# Mutations at the interface of a minibinder with YrkN

The target was YrkN, an uncharacterized protein from Bacillus subtilis. The site occupied by the 90-residue minibinder comprised a helix of YrkN, the neighboring strands and nearby loops. All structures and effects on binding described here were computed, and none was tested experimentally.

Target sequence: MKTKNEPKVILELAKESDLPEFQKKLQEAFAIAVIETFGDCEDGPIPSDNDVQESFNAPGAVVYHILQDGKNVGGAVVRINSQTNHNSLDLFYVSPEYHSQGIGLSAWKAIEAQYPDTVLWETVTPYFEKRNINFYVNKCGFHIVEFYNEHHSNPHMHRNGREDDKPLLNDDDFFRFVKIMKKKD

Starting binder sequence: IIEKFKEFLRELIESGLSPFEAFVEIVEFLLKNANPDSDYGYPQKVADIVKKKLIDEGGNLETVLEEVMESEEVEELLEEIYAGVDDDNQ

The predicted pose of the binder on its target:
């Protein structure tokens, strides 16, 4: 029922000149999820400009446009480690006007197909991103493997009495997801 | 659904899992019983209650899960969220 006319998508490498618009569209898509969750958010974009730039420039980063019928409907940043084939999905969005049309799953399948040697995929999502959590687990086949929070942080503990509460936008809590593609000895 | 959830929580109490591991298992249980095409971001409301008691407040696993099993608020949320999903899910 849910797969009537599963959309066909193509991944296209983004050019350097595309990246400012990519970032804008990504941040706009995430802002909608923040508003849906909290009713309003004025603390700046999530992810921040700096976080997006770090993803673009990370070792092994590959930036894709997601195209449907020649139209840009979303984007992804993956990080590929050809030495281990432990790859990550760093950023992933579908433009809001194309939501609920199966484009996200089709795009994820295209990413999987692009990297058939992958041993495992990893991604993270803030706790409040309920739609993304459901998407990764129930549609993409990821498993939740970690929950980071104030009492179980990968950025370090000692939150008590510390001044390093930078203006992080309610994203202390997040899930880490893993999807095993190949078993590796 | 409510009785399956309670049985699952009883298993977690006996599992030897840490509170963080148990919370992750609870979230996955709630997700597995959700409509995968749903836009409402399951398992937020029940997960929020468990997160608050077990993780944010650092409650004891057995104590918290027993409270959750007997919580009228959790039962109402489960009925509301899973209405219509349980009809054939057994």
């Amino acid at each position: 029922m849910k797969t009537k006319n599963e959309p066909k998508v193509i991944l296209e490498l983004a050019k350097e000149s595309d990246l400012p618009e990519f970032q804008k569209k990504l941040q706009e898509a995430f802002a909608i999820a923040v508003i849906e969750t909290f009713g309003d958010c004025e603390d700046g974009p999530i992810p921040s400009d700096n976080d997006v730039q770090e993803s673009f420039n990370a070792p092994g980063a590959v930036v894709y446009h997601i195209l449907q019928d020649g139209k840009n409907v979303g984007g992804a940043v993956v990080r590929i480690n050809s030495q281990t084939n432990h790859n990550s999905l760093d950023l992933f969005y579908v433009s809001p006007e194309y939501h609920s049309q199966g484009i996200g799953l089709s795009a994820w399948k295209a990413i999987e197909a692009q990297y058939p040697d992958t041993v495992l995929w990893e991604t993270v999502t803030p706790y409040f991103e309920k739609r993304n959590i459901n998407f990764y687990v129930n549609k993409c086949g990821f498993h939740i493997v970690e929950f980071y929070n104030e009492h179980h942080s990968n950025p370090h503990m000692h939150r008590n009495g510390r001044e390093d509460d930078k203006p992080l936008l309610n994203d202390d809590d997040f899930f880490r997801f893993v999807k095993i593609m190949k078993k590796k000895d | 659904i409510i009785e399956k959830f309670k049985e699952f929580l009883r298993e977690l109490i006996e599992s030897g899992l840490s509170p963080f591991e148990a919370f992750v298992e609870i979230v996955e249980f709630l997700l597995k019983n959700a409509n995968p095409d749903s836009d409402y971001g399951y398992p937020q409301k029940v997960a929020d209650i468990v997160k608050k008691k077990l993780i944010d407040e650092g409650g004891n696993l057995e104590t918290v899960l027993e409270e959750v099993m007997e919580s009228e608020e959790v039962e109402e949320l489960l009925e509301e969220i899973y209405a219509g999903v349980d009809d054939d899910n057994q």

Each mutant was made from the current lead, initially the starting binder, and compared with it. All mutations were in the binder.

## The target helix and the Tyr127 loop

The first mutant carried tryptophan in place of Leu31 and arginine in place of Gln44. Leu31, on binder helix 2, lay against target Ile133, Asn134 and Val137 and made a backbone hydrogen bond with Asn138, while Gln44, on helix 3, touched target Lys130. Through these mutations, predicted affinity fell sharply. No reliable binding pose emerged. The bulky indole may have crowded the target helix, or Lys130 may have repelled the arginine, but the effects could not be separated.

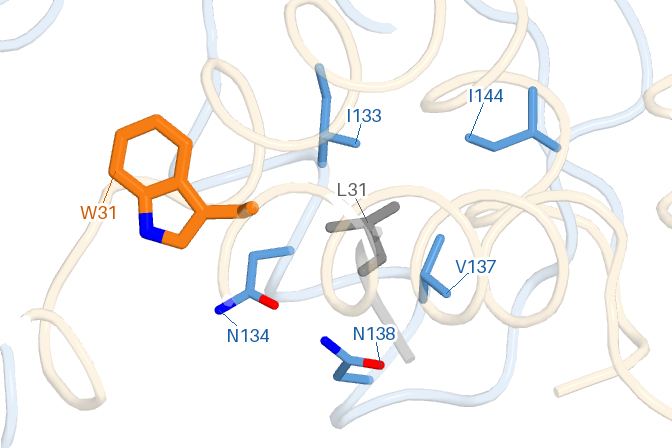
Tryptophan (orange) in place of Leu31 (gray), overlaid on the lead's pose, with target Ile133, Asn134, Val137 and Asn138 in blue. These views use one predicted model apiece and draw its polar contacts as dashes; the description keeps to bonds found in a majority of the models.

Asp48, on binder helix 3, rested against target Tyr127 and hydrogen-bonded to it. When asparagine was put in place of Asp48, the binder was predicted to bind far worse. It could not be placed on the target with confidence. Because asparagine is nearly the same size as aspartate, the loss probably reflected the missing charge or altered hydrogen bonding.

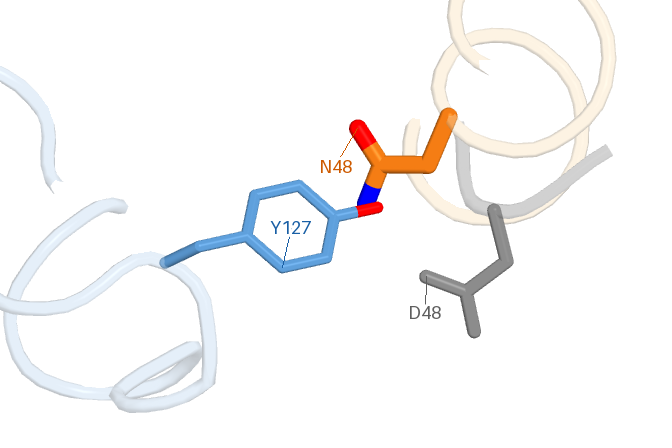
Asparagine in place of Asp48, overlaid on the lead's pose beside target Tyr127.

Proline in place of Gly41 changed a helix 3 position that only grazed target Lys130 and Arg131. Relative to the current lead, predicted affinity was essentially unchanged, and the mutation was not kept. The proline made no persistent target contact. Its rigid ring may have been tolerated because it sat near the start of the helix.

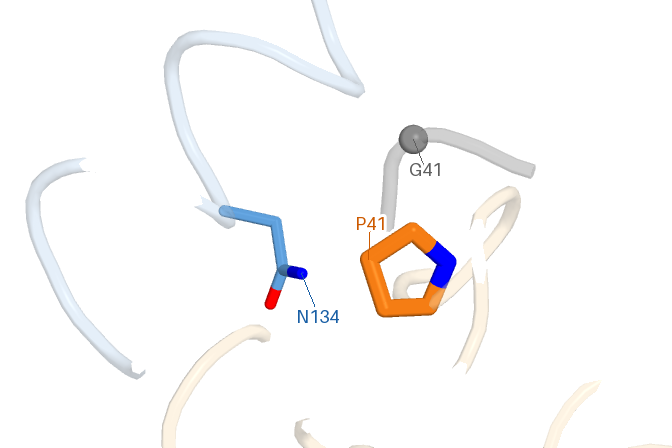
Proline in place of Gly41 near target Asn134, with the earlier binder overlaid on the new pose.

The next mutant combined histidine in place of the peripheral Gly41 with leucine in place of Asp48, the partner of target Tyr127. According to the prediction, it bound far worse than the current lead. Its pose was uncertain. Leucine cannot form side-chain hydrogen bonds, which offered a plausible cause, although the histidine may also have contributed.

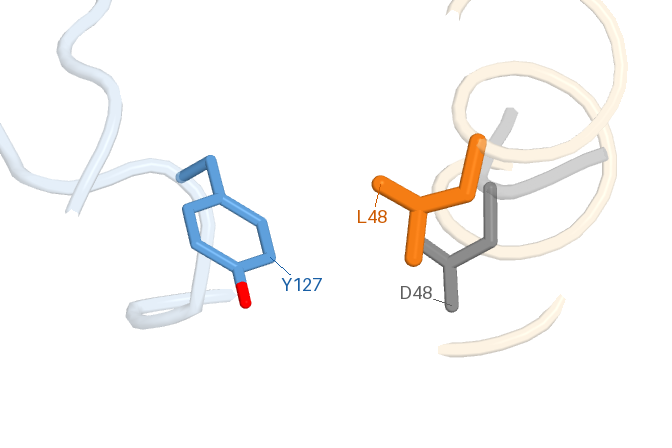
Leucine in place of Asp48, with target Tyr127.

## The binder loop and the flanking helices

Asp37, in the loop between binder helices 2 and 3, brushed target Lys139. With glutamate in place of Asp37, the modeled interaction was largely unaffected, and the lead was retained. Glutamate touched Lys139 just as lightly, suggesting that extra reach with the same charge added little here.

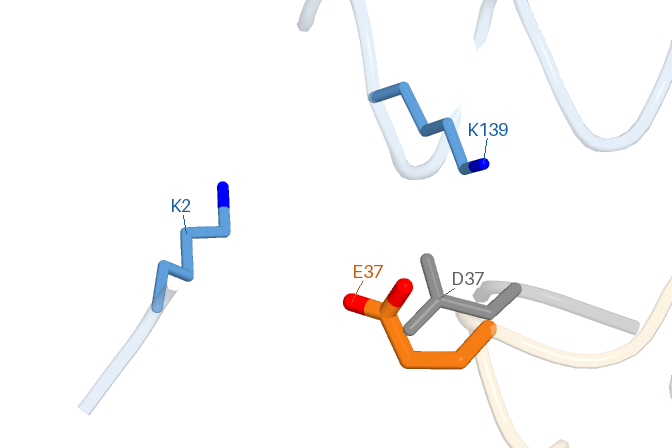
Glutamate in place of Asp37, with target Lys2 and Lys139.

Glu28, on binder helix 2, lay against Ile144 in a target strand and hydrogen-bonded to its backbone. With isoleucine in place of Glu28, predicted affinity fell steeply. No dependable pose was found. A hydrocarbon side chain cannot satisfy a polar backbone group, so the loss of that hydrogen bond was the likely cause.

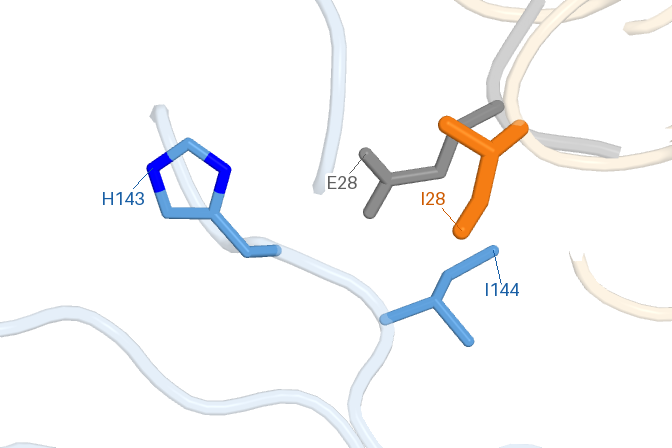
Isoleucine in place of Glu28, with target His143 and Ile144.

Another mutant had leucine in place of Ala34, a loop residue without stable target contact, and methionine in place of Asp48, which bonded to target Tyr127. These mutations lowered the computed affinity. The binding geometry was unresolved. The result fitted the earlier losses on replacing Asp48, but an effect of Leu34 could not be excluded.

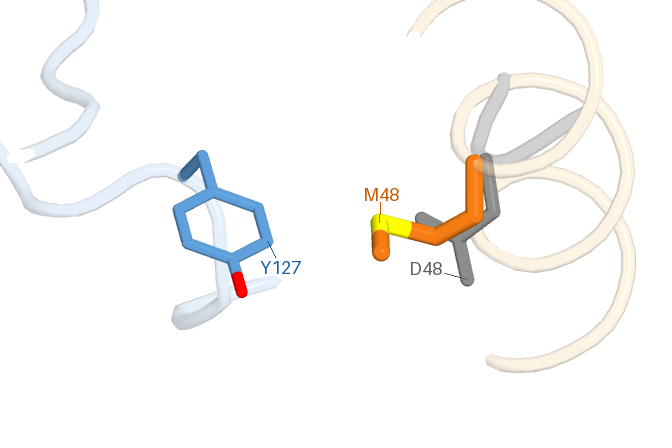
Methionine in place of Asp48, with target Tyr127.

Gln44, on binder helix 3, leaned on target Lys130. When methionine was put in place of Gln44, the binder was predicted to bind far better, and this mutant became the current lead. Met44 kept the Lys130 contact and also reached target Tyr127. Elsewhere, binder Val24 gained contacts with target Glu146 and Phe147, and binder Asp48 formed a salt bridge with Lys130. The flexible, nonpolar methionine probably suited the tyrosine ring and the hydrocarbon stem of the lysine better than an amide did, and may have helped both helices settle against the target.

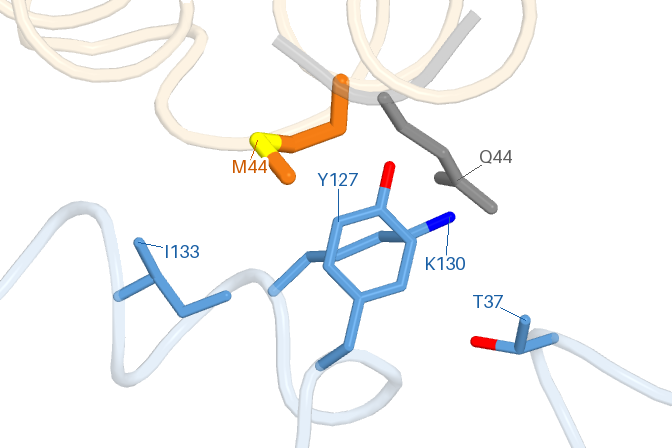
Methionine in place of Gln44, with target Tyr127, Lys130 and Ile133.

## Binder helix 2 and the target strands

Asparagine in place of Glu28 was examined with Met44 now present. In this lead, Glu28 touched target His143 and hydrogen-bonded both to it and to the Ile144 backbone. Predicted affinity was neither appreciably raised nor lowered, and the lead stood. Asn28 preserved the backbone bond and lay against Ile144, while binder Lys32 picked up a contact with His143. Position 28 thus appeared to need hydrogen bonding more than negative charge.

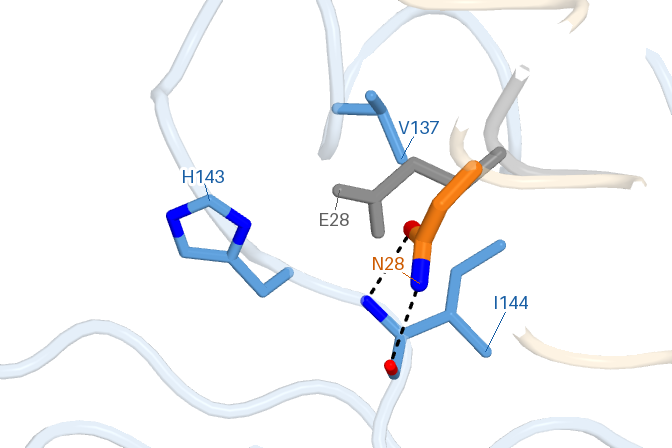
Asparagine in place of Glu28, with target Val137, His143 and Ile144.

Glutamine in place of Phe20 was then paired with asparagine in place of Glu28. Phe20, on helix 2, touched target Phe147, Asn149 and His152, while Glu28 bonded to target His143 and Ile144. According to the prediction, this mutant bound about as well as the current lead, and it was not adopted. Gln20 retained only the His152 contact, Asn28 kept the glutamate's hydrogen bonds, and binder Ile55 reached Asn149. An aromatic ring at position 20 seemed dispensable in this setting.

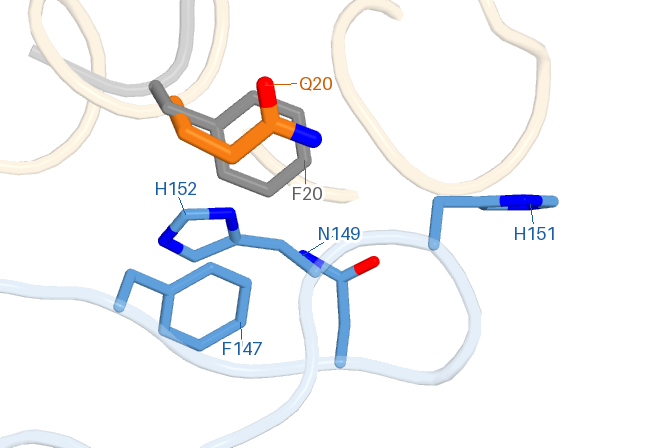
Glutamine in place of Phe20, with target Phe147, Asn149, His151 and His152.

A further mutant carried phenylalanine in place of Glu28, the partner of target His143 and Ile144, and glutamate in place of Lys51. Lys51, on helix 3, lay along target Tyr127 and Phe147 and formed a salt bridge with Asp173. The modeled interaction suffered severely, and no reliable pose remained. Either mutation could have been responsible, since phenylalanine cannot supply the hydrogen bond to the strand and glutamate would bring a like charge toward Asp173.

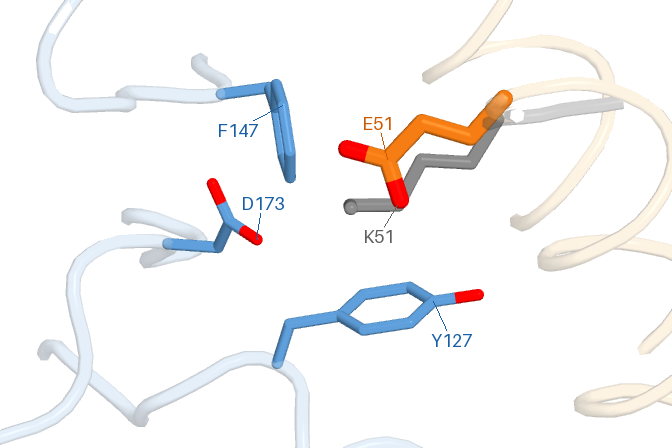
Glutamate in place of Lys51, overlaid on the lead's pose, with target Tyr127, Phe147 and Asp173.

Farther along helix 2, Leu31 touched target Asn134 and Val137, and binder Lys32 also touched Val137. With tyrosine in place of Leu31 and glutamate in place of Lys32, predicted affinity fell. Tyr31 kept the backbone bond with target Asn138 but exchanged Val137 for Ile133, while Glu32 stayed against Val137. The larger ring may have fitted the target helix less well, though the charge reversal could also have mattered.

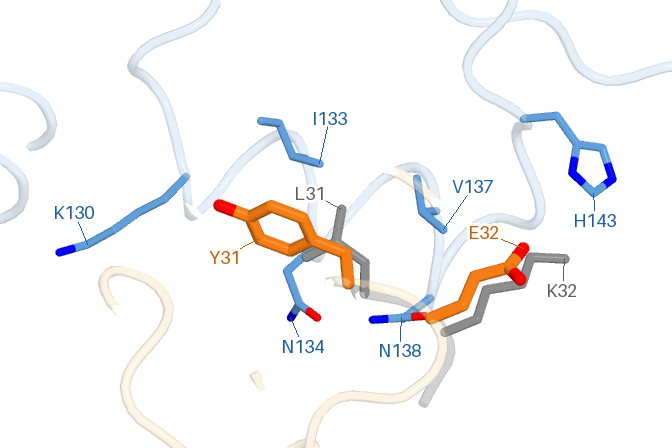
Tyrosine in place of Leu31 and glutamate in place of Lys32, with target Ile133, Asn134, Val137 and Asn138.

Methionine in place of Ile1, which had no lasting target contact, was combined with asparagine in place of Glu28, which bonded to target His143 and Ile144. Through these mutations, predicted affinity rose, and both joined Met44 in the current lead. Asn28 nestled against both target residues and hydrogen-bonded to His143 and the Ile144 backbone, whereas Met1 formed no stable contact. The contacts did not explain the gain, particularly as Asn28 alone had been neutral.

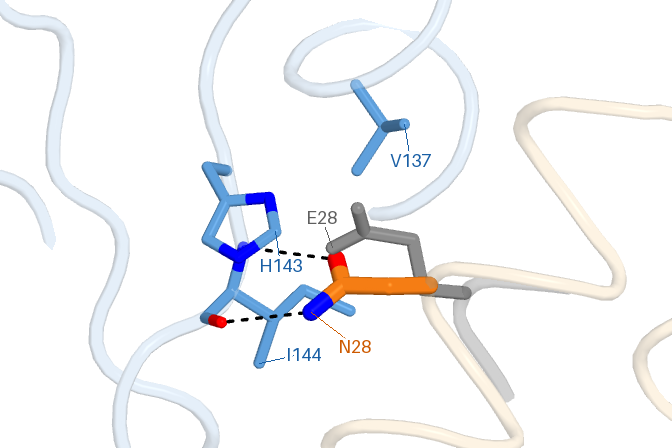
Asparagine in place of Glu28, beside target His143, Ile144 and Val137.

## Around target Tyr127, Phe147 and Phe175

The next mutant had tryptophan in place of Phe23 and glutamate in place of Tyr40. Phe23, on helix 2, sat against target Tyr127, Phe147 and Phe175, while Tyr40, on helix 3, covered target Lys130, Arg131 and Asn134. When both were replaced, the binder was predicted to bind far worse. Trp23 kept the same aromatic partners, and Glu40 lost Lys130 but formed a salt bridge with Arg131 and a hydrogen bond with Asn134. Binder Met44 reached target Ile133, but binder Val24, Asp48 and Lys51 each lost some contact. The larger indole may have displaced its neighbors, or the new polar bonds may have failed to compensate for the tyrosine's packing.

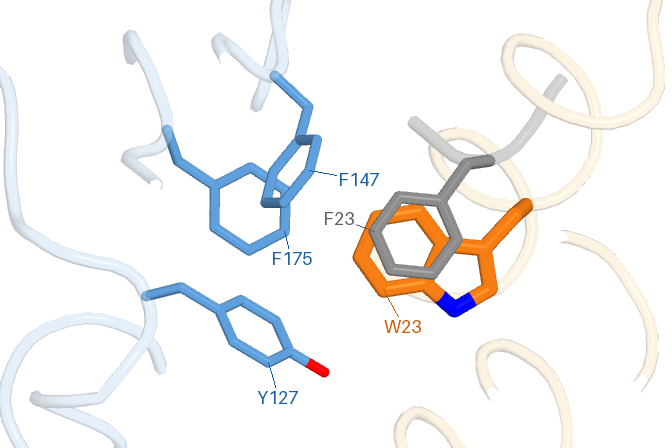
Tryptophan in place of Phe23, with target Tyr127, Phe147 and Phe175.

Leucine in place of Val24 enlarged a helix 2 residue that lay along the target strand from Ile144 to Phe147. Relative to the current lead, predicted affinity was lowered. Leu24 gained target Phe175 but lost Ile144, and binder Met44 again reached target Ile133. The compact valine probably allowed a closer fit between helix and strand.

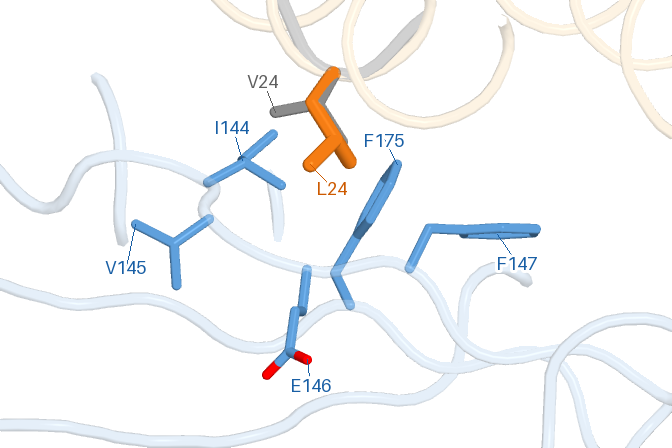
Leucine in place of Val24, with target Ile144, Val145, Glu146, Phe147 and Phe175.

Tyrosine in place of Phe20 and threonine in place of Ile55 altered residues on helices 2 and 3 that both touched target Phe147. According to the prediction, this mutant bound much like the current lead, which was retained. Both new residues kept that contact and hydrogen-bonded to target Asn149, in the case of Thr55 through a backbone bond, and Tyr20 also touched target His152. The added bonds may have merely replaced bonds to water.

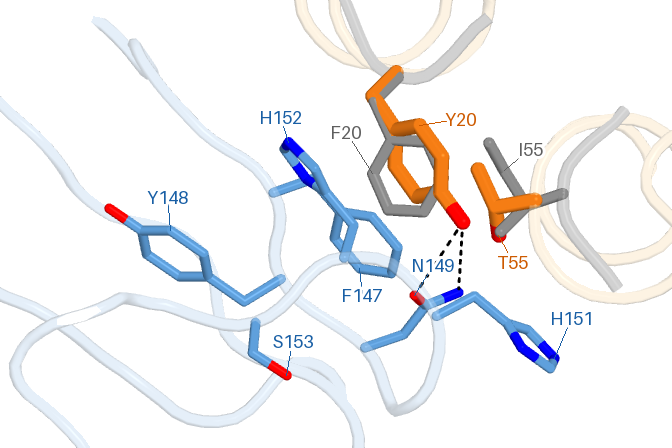
Tyrosine in place of Phe20 and threonine in place of Ile55, with target Phe147, Asn149 and His152.

Leucine in place of Asp48 was also examined alone, in a lead where the aspartate hydrogen-bonded to target Tyr127 and paired with Lys130. The modeled interaction suffered. Leu48 touched Tyr127 without those polar bonds, and binder Phe23 and Met44 both lost contact with that tyrosine, Met44 gaining target Ile133. Asp48 may therefore have helped hold Tyr127 against its nonpolar partners.

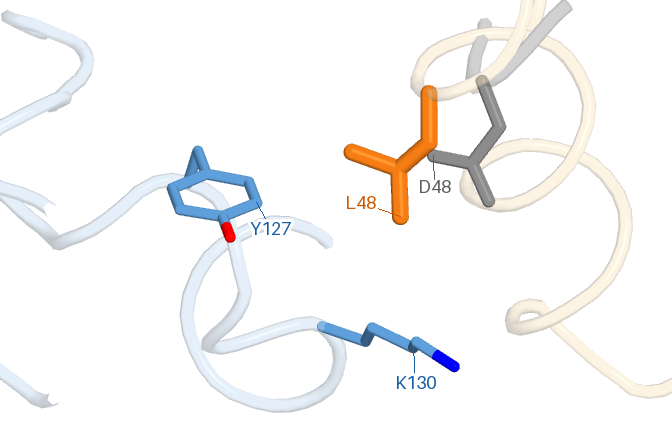
Leucine in place of Asp48, with target Tyr127 and Lys130.

## The interface as a whole

The best design carried methionine in place of Ile1, asparagine in place of Glu28 and methionine in place of Gln44. It was predicted to bind far better than the starting binder, with a confidently modeled interface.

Final binder sequence: MIEKFKEFLRELIESGLSPFEAFVEIVNFLLKNANPDSDYGYPMKVADIVKKKLIDEGGNLETVLEEVMESEEVEELLEEIYAGVDDDNQ

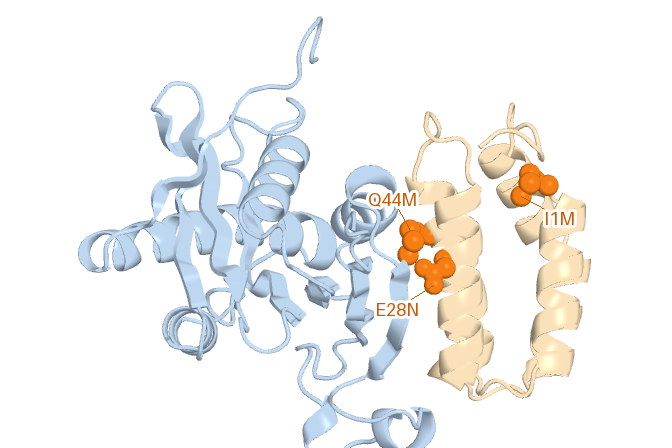
The final complex, with YrkN in pale blue, the binder in pale orange and the side chains of binder Met1, Asn28 and Met44 as orange spheres.

The predictions favored a nonpolar center of closely fitted side chains: binder Phe23 against target Tyr127, Phe147 and Phe175, Val24 and Val27 against the target strands, and Leu31 and Tyr40 against the target helix. Methionine at position 44, touching target Tyr127 and Lys130, gave the only gain traceable to a single mutation. Around this center, they favored aspartate at 48 for target Tyr127 and Lys130, asparagine or glutamate at 28 for the target Ile144 backbone, and retention of Lys51 beside target Asp173. Binder positions 20, 37, 41 and 55 tolerated the substitutions tried.

The predictions argued against uncharged replacements for Asp48, a nonpolar residue at 28 and leucine at 24. Larger aromatic residues at 23 or 31, arginine at 44 and glutamate at 32, 40 or 51 were also disfavored, though only in double mutants, which left their individual effects uncertain.